User: The target is the exodeoxyribonuclease 7 small subunit from Acidobacteriota: MPTFEENLKALETVVEQLERGDLPLEDSVKLFEQGMALSAACKQDLEAAEGKLQVLMKQQNGKMEAKDLNLE
The starting nanobody, numbered sequentially along the chain, is: QVQLVESGGGLVQAGGSLRLSCAASESTSSSYAMGWFRQAPGPEREFVATINLISGITYYRNSVKGRFTISRDNAKNTVYLQMNNMKPEDTAVYYCAAFDTPNSYDPNLAAYWGQGTQVTVSS

A model of the two together, with the target as the first chain:
């Protein structure tokens, strides 16, 4: 499974290719669809990282809260 | 209907090289990506490498990074896998796949499969 960093680099490449504007319309649409899929994958990884930070912050604030299965 | 035909498999000594080819019977203009998967004895095909047919972006399984290179020739509807510094653990049946979605790492999403070519690496 590609990493966040790999997907982010890939997304940057896709954006550069779209900005050149030298592709046929059909290819540009497919490239845009790849960019949307890459953006969604990156967003999912960021949301997972945010969730981990929220769990860690709750552990730091209170040791008896059952906010995460790993805390119990 | 797209048919995928792999070639280039065979026996090689550890440290050696092979080049696999996957030719499509007709244009893959509806496909987003093509890639290589492999199956050793066991139930699942594991991802090896993929290339997006529009962007040219490639991804590799970590264990083959730096040793394998995927490339394409869109004019010939052909994808290649150059396999260098081969190891006994690379022994498997190698399958070419084509994908009609941007996700090309999940074998369950492949639209088309080739018949496979055996690669054997002797120690």
């Amino acid at each position: 499974m590609p990493t966040f960093e790999e997907n982010l680099k890939a997304l940057e490449t896709v954006v550069e290719q779209l900005e050149r504007g030298d592709l046929p319309l059909e290819d540009s649409v497919k490239l845009f669809e790849q960019g949307m899929a890459l953006s969604a994958a990156c967003k999912q990884d960021l949301e997972a990282a945010e969730g981990k930070l929220q769990v860690l912050m709750k552990q730091q604030n209170g040791k008896m809260e059952a906010k995460d299965l790993n805390l119990e | 209907q797209v048919q995928l035909v792999e070639s280039g498999g065979g026996l090689v000594q550890a440290g050696g090289s092979l080049r696999l080819s996957c030719a499509a019977s007709e244009s893959t203009s509806s496909s987003y990506a093509m890639g290589w998967f492999r199956q050793a004895p066991g139930p699942e095909r594991e991802f090896v490498a993929t290339i997006n047919l529009i962007s040219g972006i490639t991804y590799y399984r970590n264990s083959v990074k730096g040793r394998f290179t995927i490339s394409r020739d869109n004019a010939k509807n052909t994808v290649y896998l150059q396999m260098n510094n081969m190891k006994p653990e690379d022994t498997a049946v190698y399958y070419c796949a084509a994908f009609d979605t941007p996700n090309s790492y999940d074998p369950n999403l492949a639209a088309y499969w080739g018949q496979g070519t055996q690669v054997t690496v002797s120690s």

Model: Every structure and binding effect here is a model's prediction, not a measurement.

User: What does mutating the binder's Asn52 to Trp do to binding?

Model: It strengthens predicted binding, so this becomes the template. In CDR2, Asn52 packs against and hydrogen-bonds to target Gln34. Trp keeps only the packing, and binder Pro102 loses touch with Gln34, but the broad ring probably more than compensates.

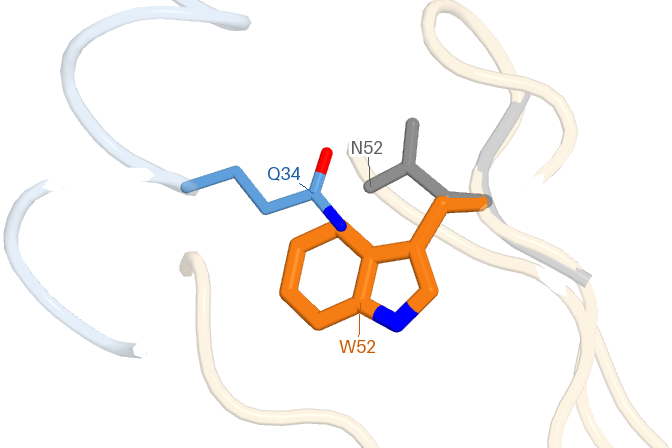
Asn52 to Trp beside target Gln34, with the old side chain gray, the new one orange and the target blue. These views use one predicted model apiece and draw its polar contacts as dashes; a bond that most other predictions lack is treated as absent in the text.

User: Could Pro102 to Leu cost the binder some of its grip?

Model: Yes, the predicted grip loosens sharply, so Pro stays. This CDR3 position trades target Glu33 for Gln34. Binder Trp52 gains target Leu38, but binder Tyr32 and Ile57 stop packing on target Glu33 and Thr13, respectively. Proline's rigidity may hold the loop in register.

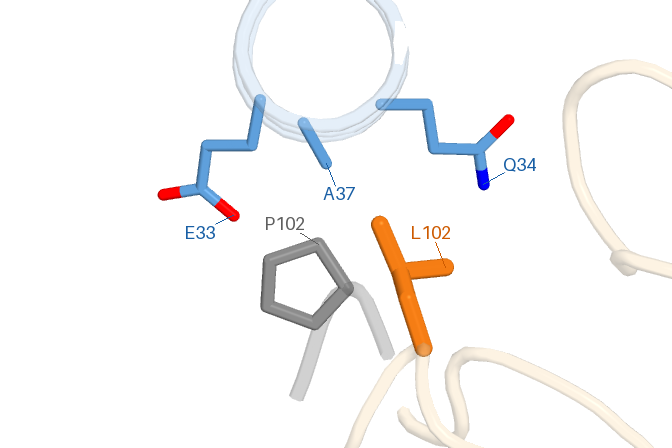
Pro102 to Leu, with target Glu33, Gln34 and Ala37.

User: Do Ser31 to Ile, Tyr32 to His, Trp52 to Tyr and Ser104 to Gly together compromise recognition?

Model: No, predicted recognition improves, and all four enter the template. In CDR1, His32 packs on target Lys30 and Glu33 and hydrogen-bonds to Glu33, just as Tyr did. Position 31 still only grazes target Lys30, position 52 still covers target Gln34, and position 104 makes no lasting contact. These contacts don't explain the gain, and no single mutation can be credited.

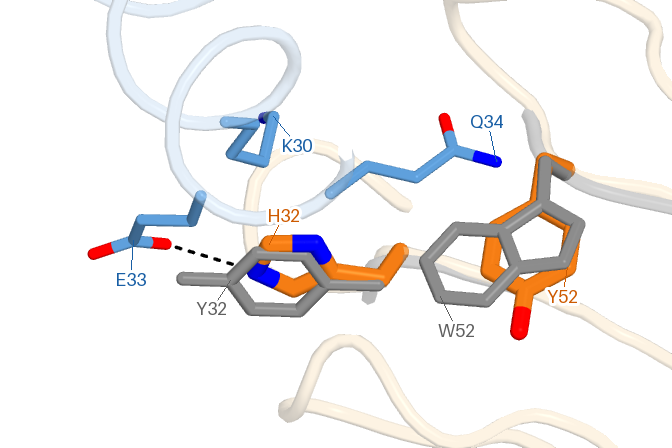
Tyr32 to His and Trp52 to Tyr, with target Lys30, Glu33 and Gln34.

User: Assume Ser29 to Asp, Ser30 to Asp, Ile54 to Glu and Tyr59 to Trp are introduced. Is binding predicted to drop?

Model: Yes, steeply, and the binder can no longer be placed reliably. In the template, Ser29 and Ser30 sit by target Lys30, Ile54 rests on target Asp27, Lys30 and Leu31, and Tyr59 touches target Pro2 and Asn7. Three new acids near target Glu26 and Asp27 could be repelled, though the blame can't be apportioned. None is kept.

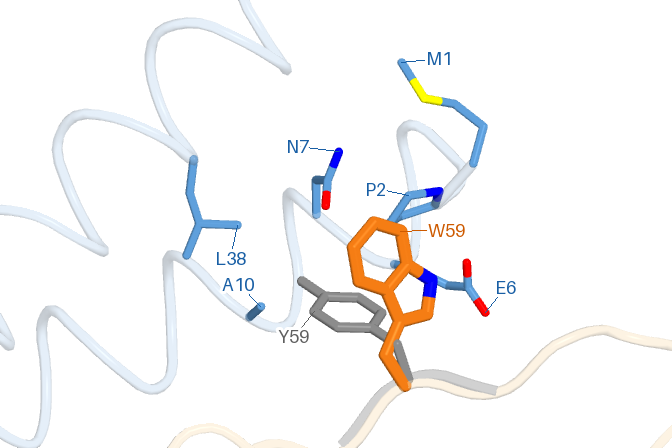
Tyr59 to Trp, laid onto the earlier design's pose, with target Met1, Pro2, Glu6 and Asn7.

User: Is a variant with Ser29 to Arg, Ile31 to Leu, Tyr52 to Ile and Tyr105 to Trp an improvement or a regression?

Model: A large predicted regression, so the template stands. Arg29 adds salt bridges to target Glu26 and Asp27, and Leu31 gains a backbone hydrogen bond with target Lys30. Ile52 and Trp105 retain target Gln34 and Pro2, respectively, while binder Tyr59 loses its bond to target Asn7. Removing the ring at 52 is one possible cause, unproven by this round.

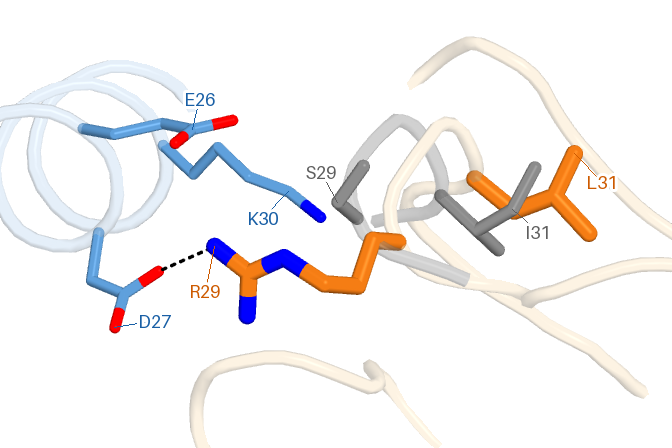
Ser29 to Arg and Ile31 to Leu, with target Glu26, Asp27 and Lys30.

User: Determine whether binding rises after Ser55 to Tyr.

Model: No, predicted binding falls heavily, and Ser stays. This CDR2 serine makes a backbone hydrogen bond with target Gln17 and also hydrogen-bonds to target Gln34. With Tyr, no dependable pose emerges, which suggests that the site is too tight for a ring.

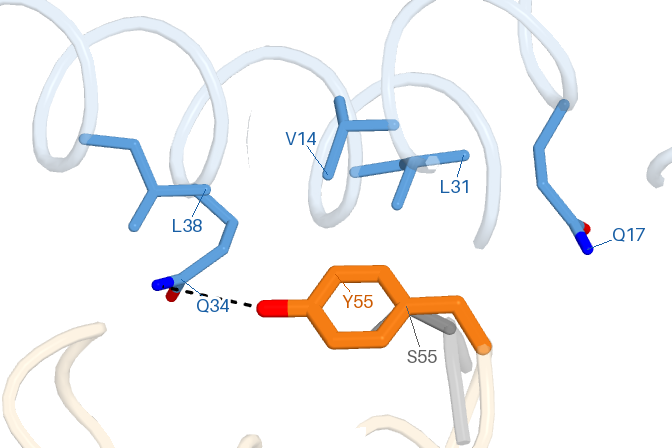
Ser55 to Tyr, with target Val14, Gln17, Leu31 and Gln34.

User: What does Ile57 to Met do?

Model: It weakens predicted binding and is dropped. Both side chains lie on target Ala10 and Thr13, but binder Tyr59 loses its bond to target Asn7. Flexible Met may settle on this helix less well than branched Ile.

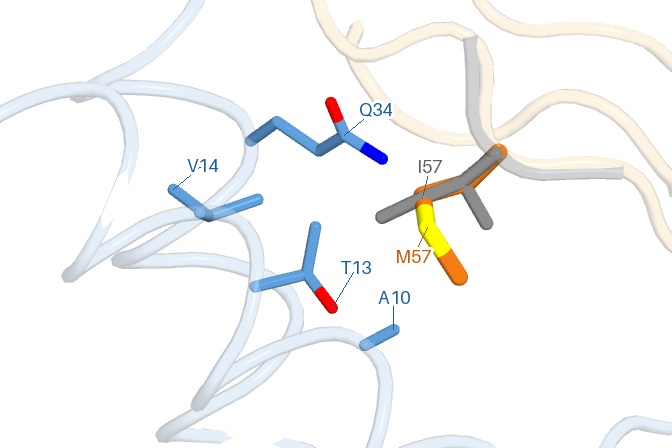
Ile57 to Met, with target Ala10, Thr13 and Val14.

User: Could Tyr52 to Leu loosen the grip?

Model: Yes, the modelled grip is far looser, so the template is unchanged. Leu still touches target Gln34, and binder His32 gains a backbone hydrogen bond there, but binder Pro102 loses target Glu33. A flat aromatic face probably suits the glutamine's planar amide better.

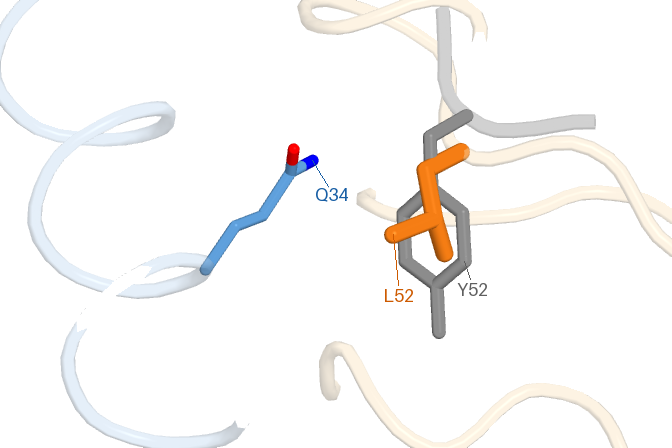
Tyr52 to Leu, with target Gln34.

User: Does Tyr52 to Trp compromise recognition?

Model: No, predicted recognition improves, making this the template. The larger ring still lies on target Gln34, while binder Tyr59 gives up target Asn7 to pack on target Met1 and Glu6 and hydrogen-bond to Met1's backbone. The earlier four-mutation gain therefore probably came from the other three changes.

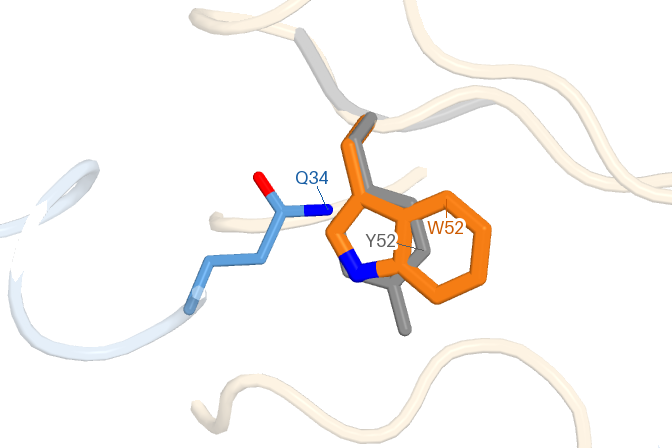
Tyr52 to Trp, with target Gln34.

User: Assume His32 to Leu is introduced. Does binding drop?

Model: Yes, it is predicted to drop, so His stays. Leu preserves the packing on target Lys30 and Glu33 but cannot hydrogen-bond to Glu33, as both His and Tyr do. That missing donor is the likely cost. Binder Pro102 also loses target Gln34.

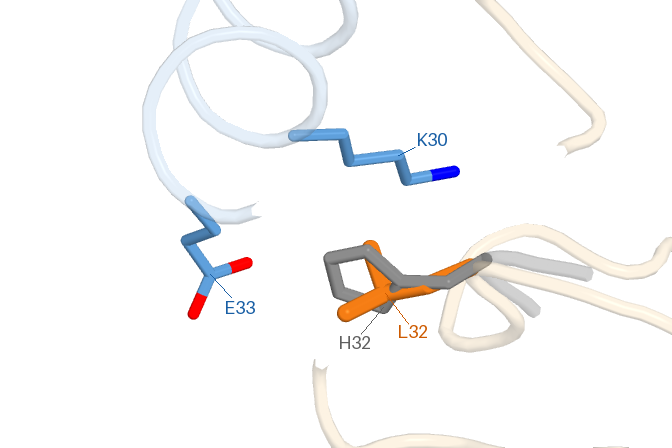
His32 to Leu, with target Lys30 and Glu33.

User: Is Ile57 to Val an improvement or a regression?

Model: Neither; it is predicted to perform on par, and the template keeps Ile. Val also branches next to the backbone and still covers target Ala10 and Thr13, so Ile's extra carbon seems dispensable.

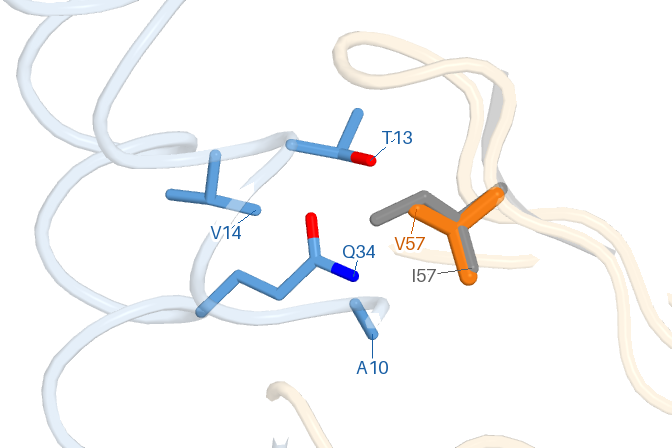
Ile57 to Val, with target Ala10, Thr13 and Val14.

User: Does binding rise after Ile54 to Leu, Ile57 to Pro, Tyr59 to Phe and Pro102 to Val?

Model: No, computed binding falls a long way, and all four are discarded. Leu54 keeps Ile's partners, but Pro57 loses target Thr13 and Val102 loses target Glu33. Phe59, lacking a hydroxyl, gives up target Met1 while reaching Ala10. Binder Trp52 gains target Leu38, yet binder His32 lets go of target Glu33 entirely. With losses so widespread, no one mutation can be blamed.

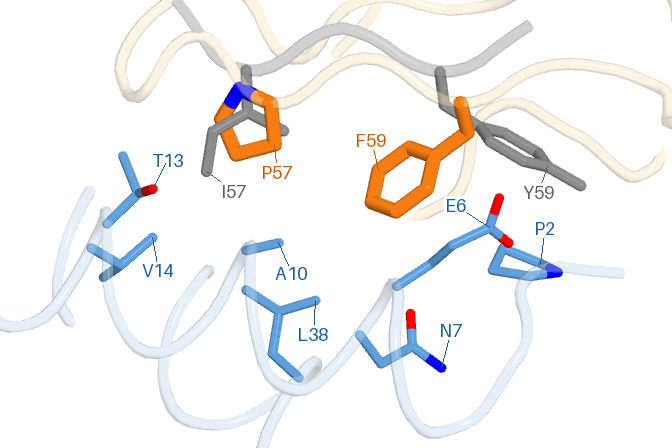
Tyr59 to Phe and Ile57 to Pro, with target Pro2, Glu6, Ala10 and Thr13.

User: What does Ser29 to Arg do alone?

Model: Nothing notable; predicted binding holds steady, and Ser stays. Arg keeps the backbone hydrogen bond with target Lys30 and adds a salt bridge to target Glu26. Such pairs often yield little when water competes for both charges.

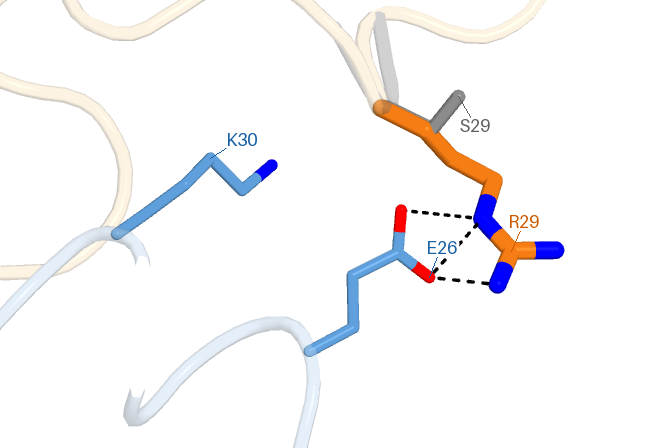
Ser29 to Arg, with target Glu26 and Lys30.

User: Could Tyr59 to Lys cost some grip?

Model: Yes, the predicted grip loosens, so Tyr remains. Its packing on target Met1, Pro2 and Glu6 and its bond to Met1 give way to a hydrogen bond with Glu6's backbone. Binder Tyr105 also loses target Met1. The target's N-terminus appears to prefer a ring to a flexible, charged chain.

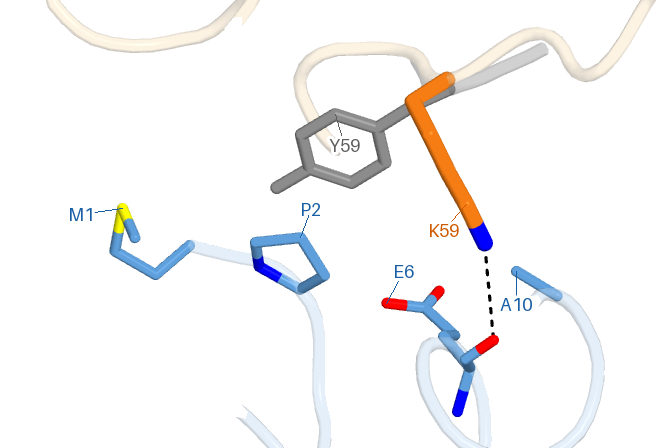
Tyr59 to Lys, with target Met1, Pro2 and Glu6.

User: Does Ile57 to Phe compromise recognition?

Model: Yes, modelled recognition suffers, and Phe is set aside. It keeps target Ala10 but loses Thr13. Alongside the Met and Val results, this suggests that compact branching matters more here than greasy bulk.

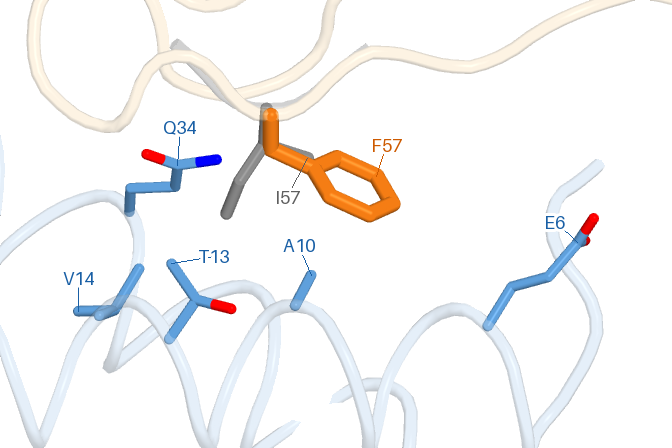
Ile57 to Phe, with target Ala10, Thr13 and Val14.

User: With Ser29 to Asn, is binding predicted to drop?

Model: No, it is predicted to stay level, and the template is unchanged. Asn adds packing on target Glu26 and retains the backbone bond with target Lys30. Ser, Arg and Asn all share that bond, which may explain their similar results.

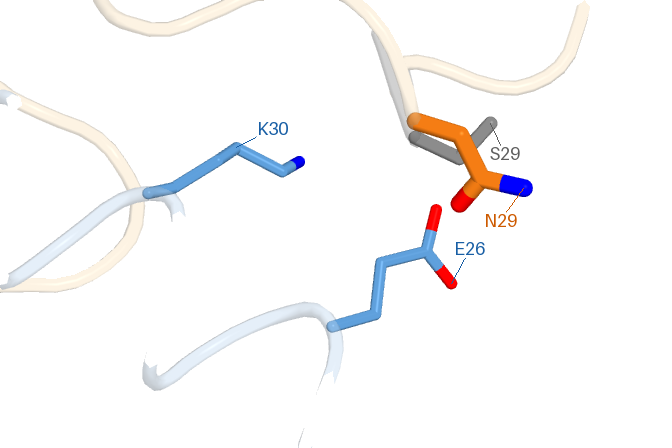
Ser29 to Asn, with target Glu26 and Lys30.

User: Is Ile54 to Thr an improvement or a regression?

Model: A severe predicted regression, with no trustworthy pose, so Ile stays. Ile nestles against target Asp27, Lys30 and Leu31. Thr is similarly branched but smaller and polar, so it probably can't cover the leucine and the nonpolar stems of its charged neighbors.

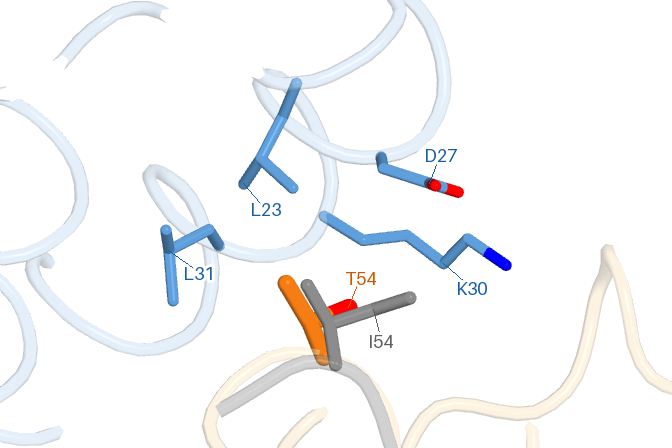
Ile54 to Thr, laid onto the earlier design's pose, with target Leu23, Asp27, Lys30 and Leu31.

User: Which design is best overall, and what does this target want?

Model: The best carries Ser31 to Ile, Tyr32 to His, Asn52 to Trp and Ser104 to Gly. It is predicted to bind far better than the start, with a confidently modelled interface: QVQLVESGGGLVQAGGSLRLSCAASESTSSIHAMGWFRQAPGPEREFVATIWLISGITYYRNSVKGRFTISRDNAKNTVYLQMNNMKPEDTAVYYCAAFDTPNGYDPNLAAYWGQGTQVTVSS

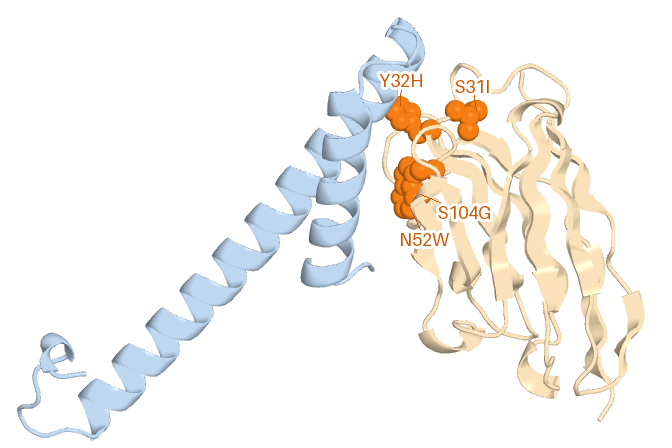
The final complex, target pale blue and binder pale orange, with side chains that differ from the start as orange spheres.

In the binder's CDR2, the predictions favor a large aromatic at 52, preferably Trp, over target Gln34; hydrophobic Ile54 against target Asp27, Lys30 and Leu31; small Ser55 by target Gln17 and Gln34; Ile or Val at 57 on target Ala10 and Thr13; and Tyr59 at the target's N-terminus.

Elsewhere on the binder, they favor a hydrogen-bonding ring at 32 for target Glu33, and Pro102 against target Glu33, Gln34 and Ala37. Binder Tyr105 on target Met1 and Pro2, and the salt bridge from framework Lys65 to target Glu6, also persist, though neither is tested alone. Binder position 29 accepts Ser, Arg or Asn.

The predictions argue against Leu at binder positions 32, 52 or 102, polar Thr at 54, bulk at 55, long or aromatic side chains at 57, and Lys at 59.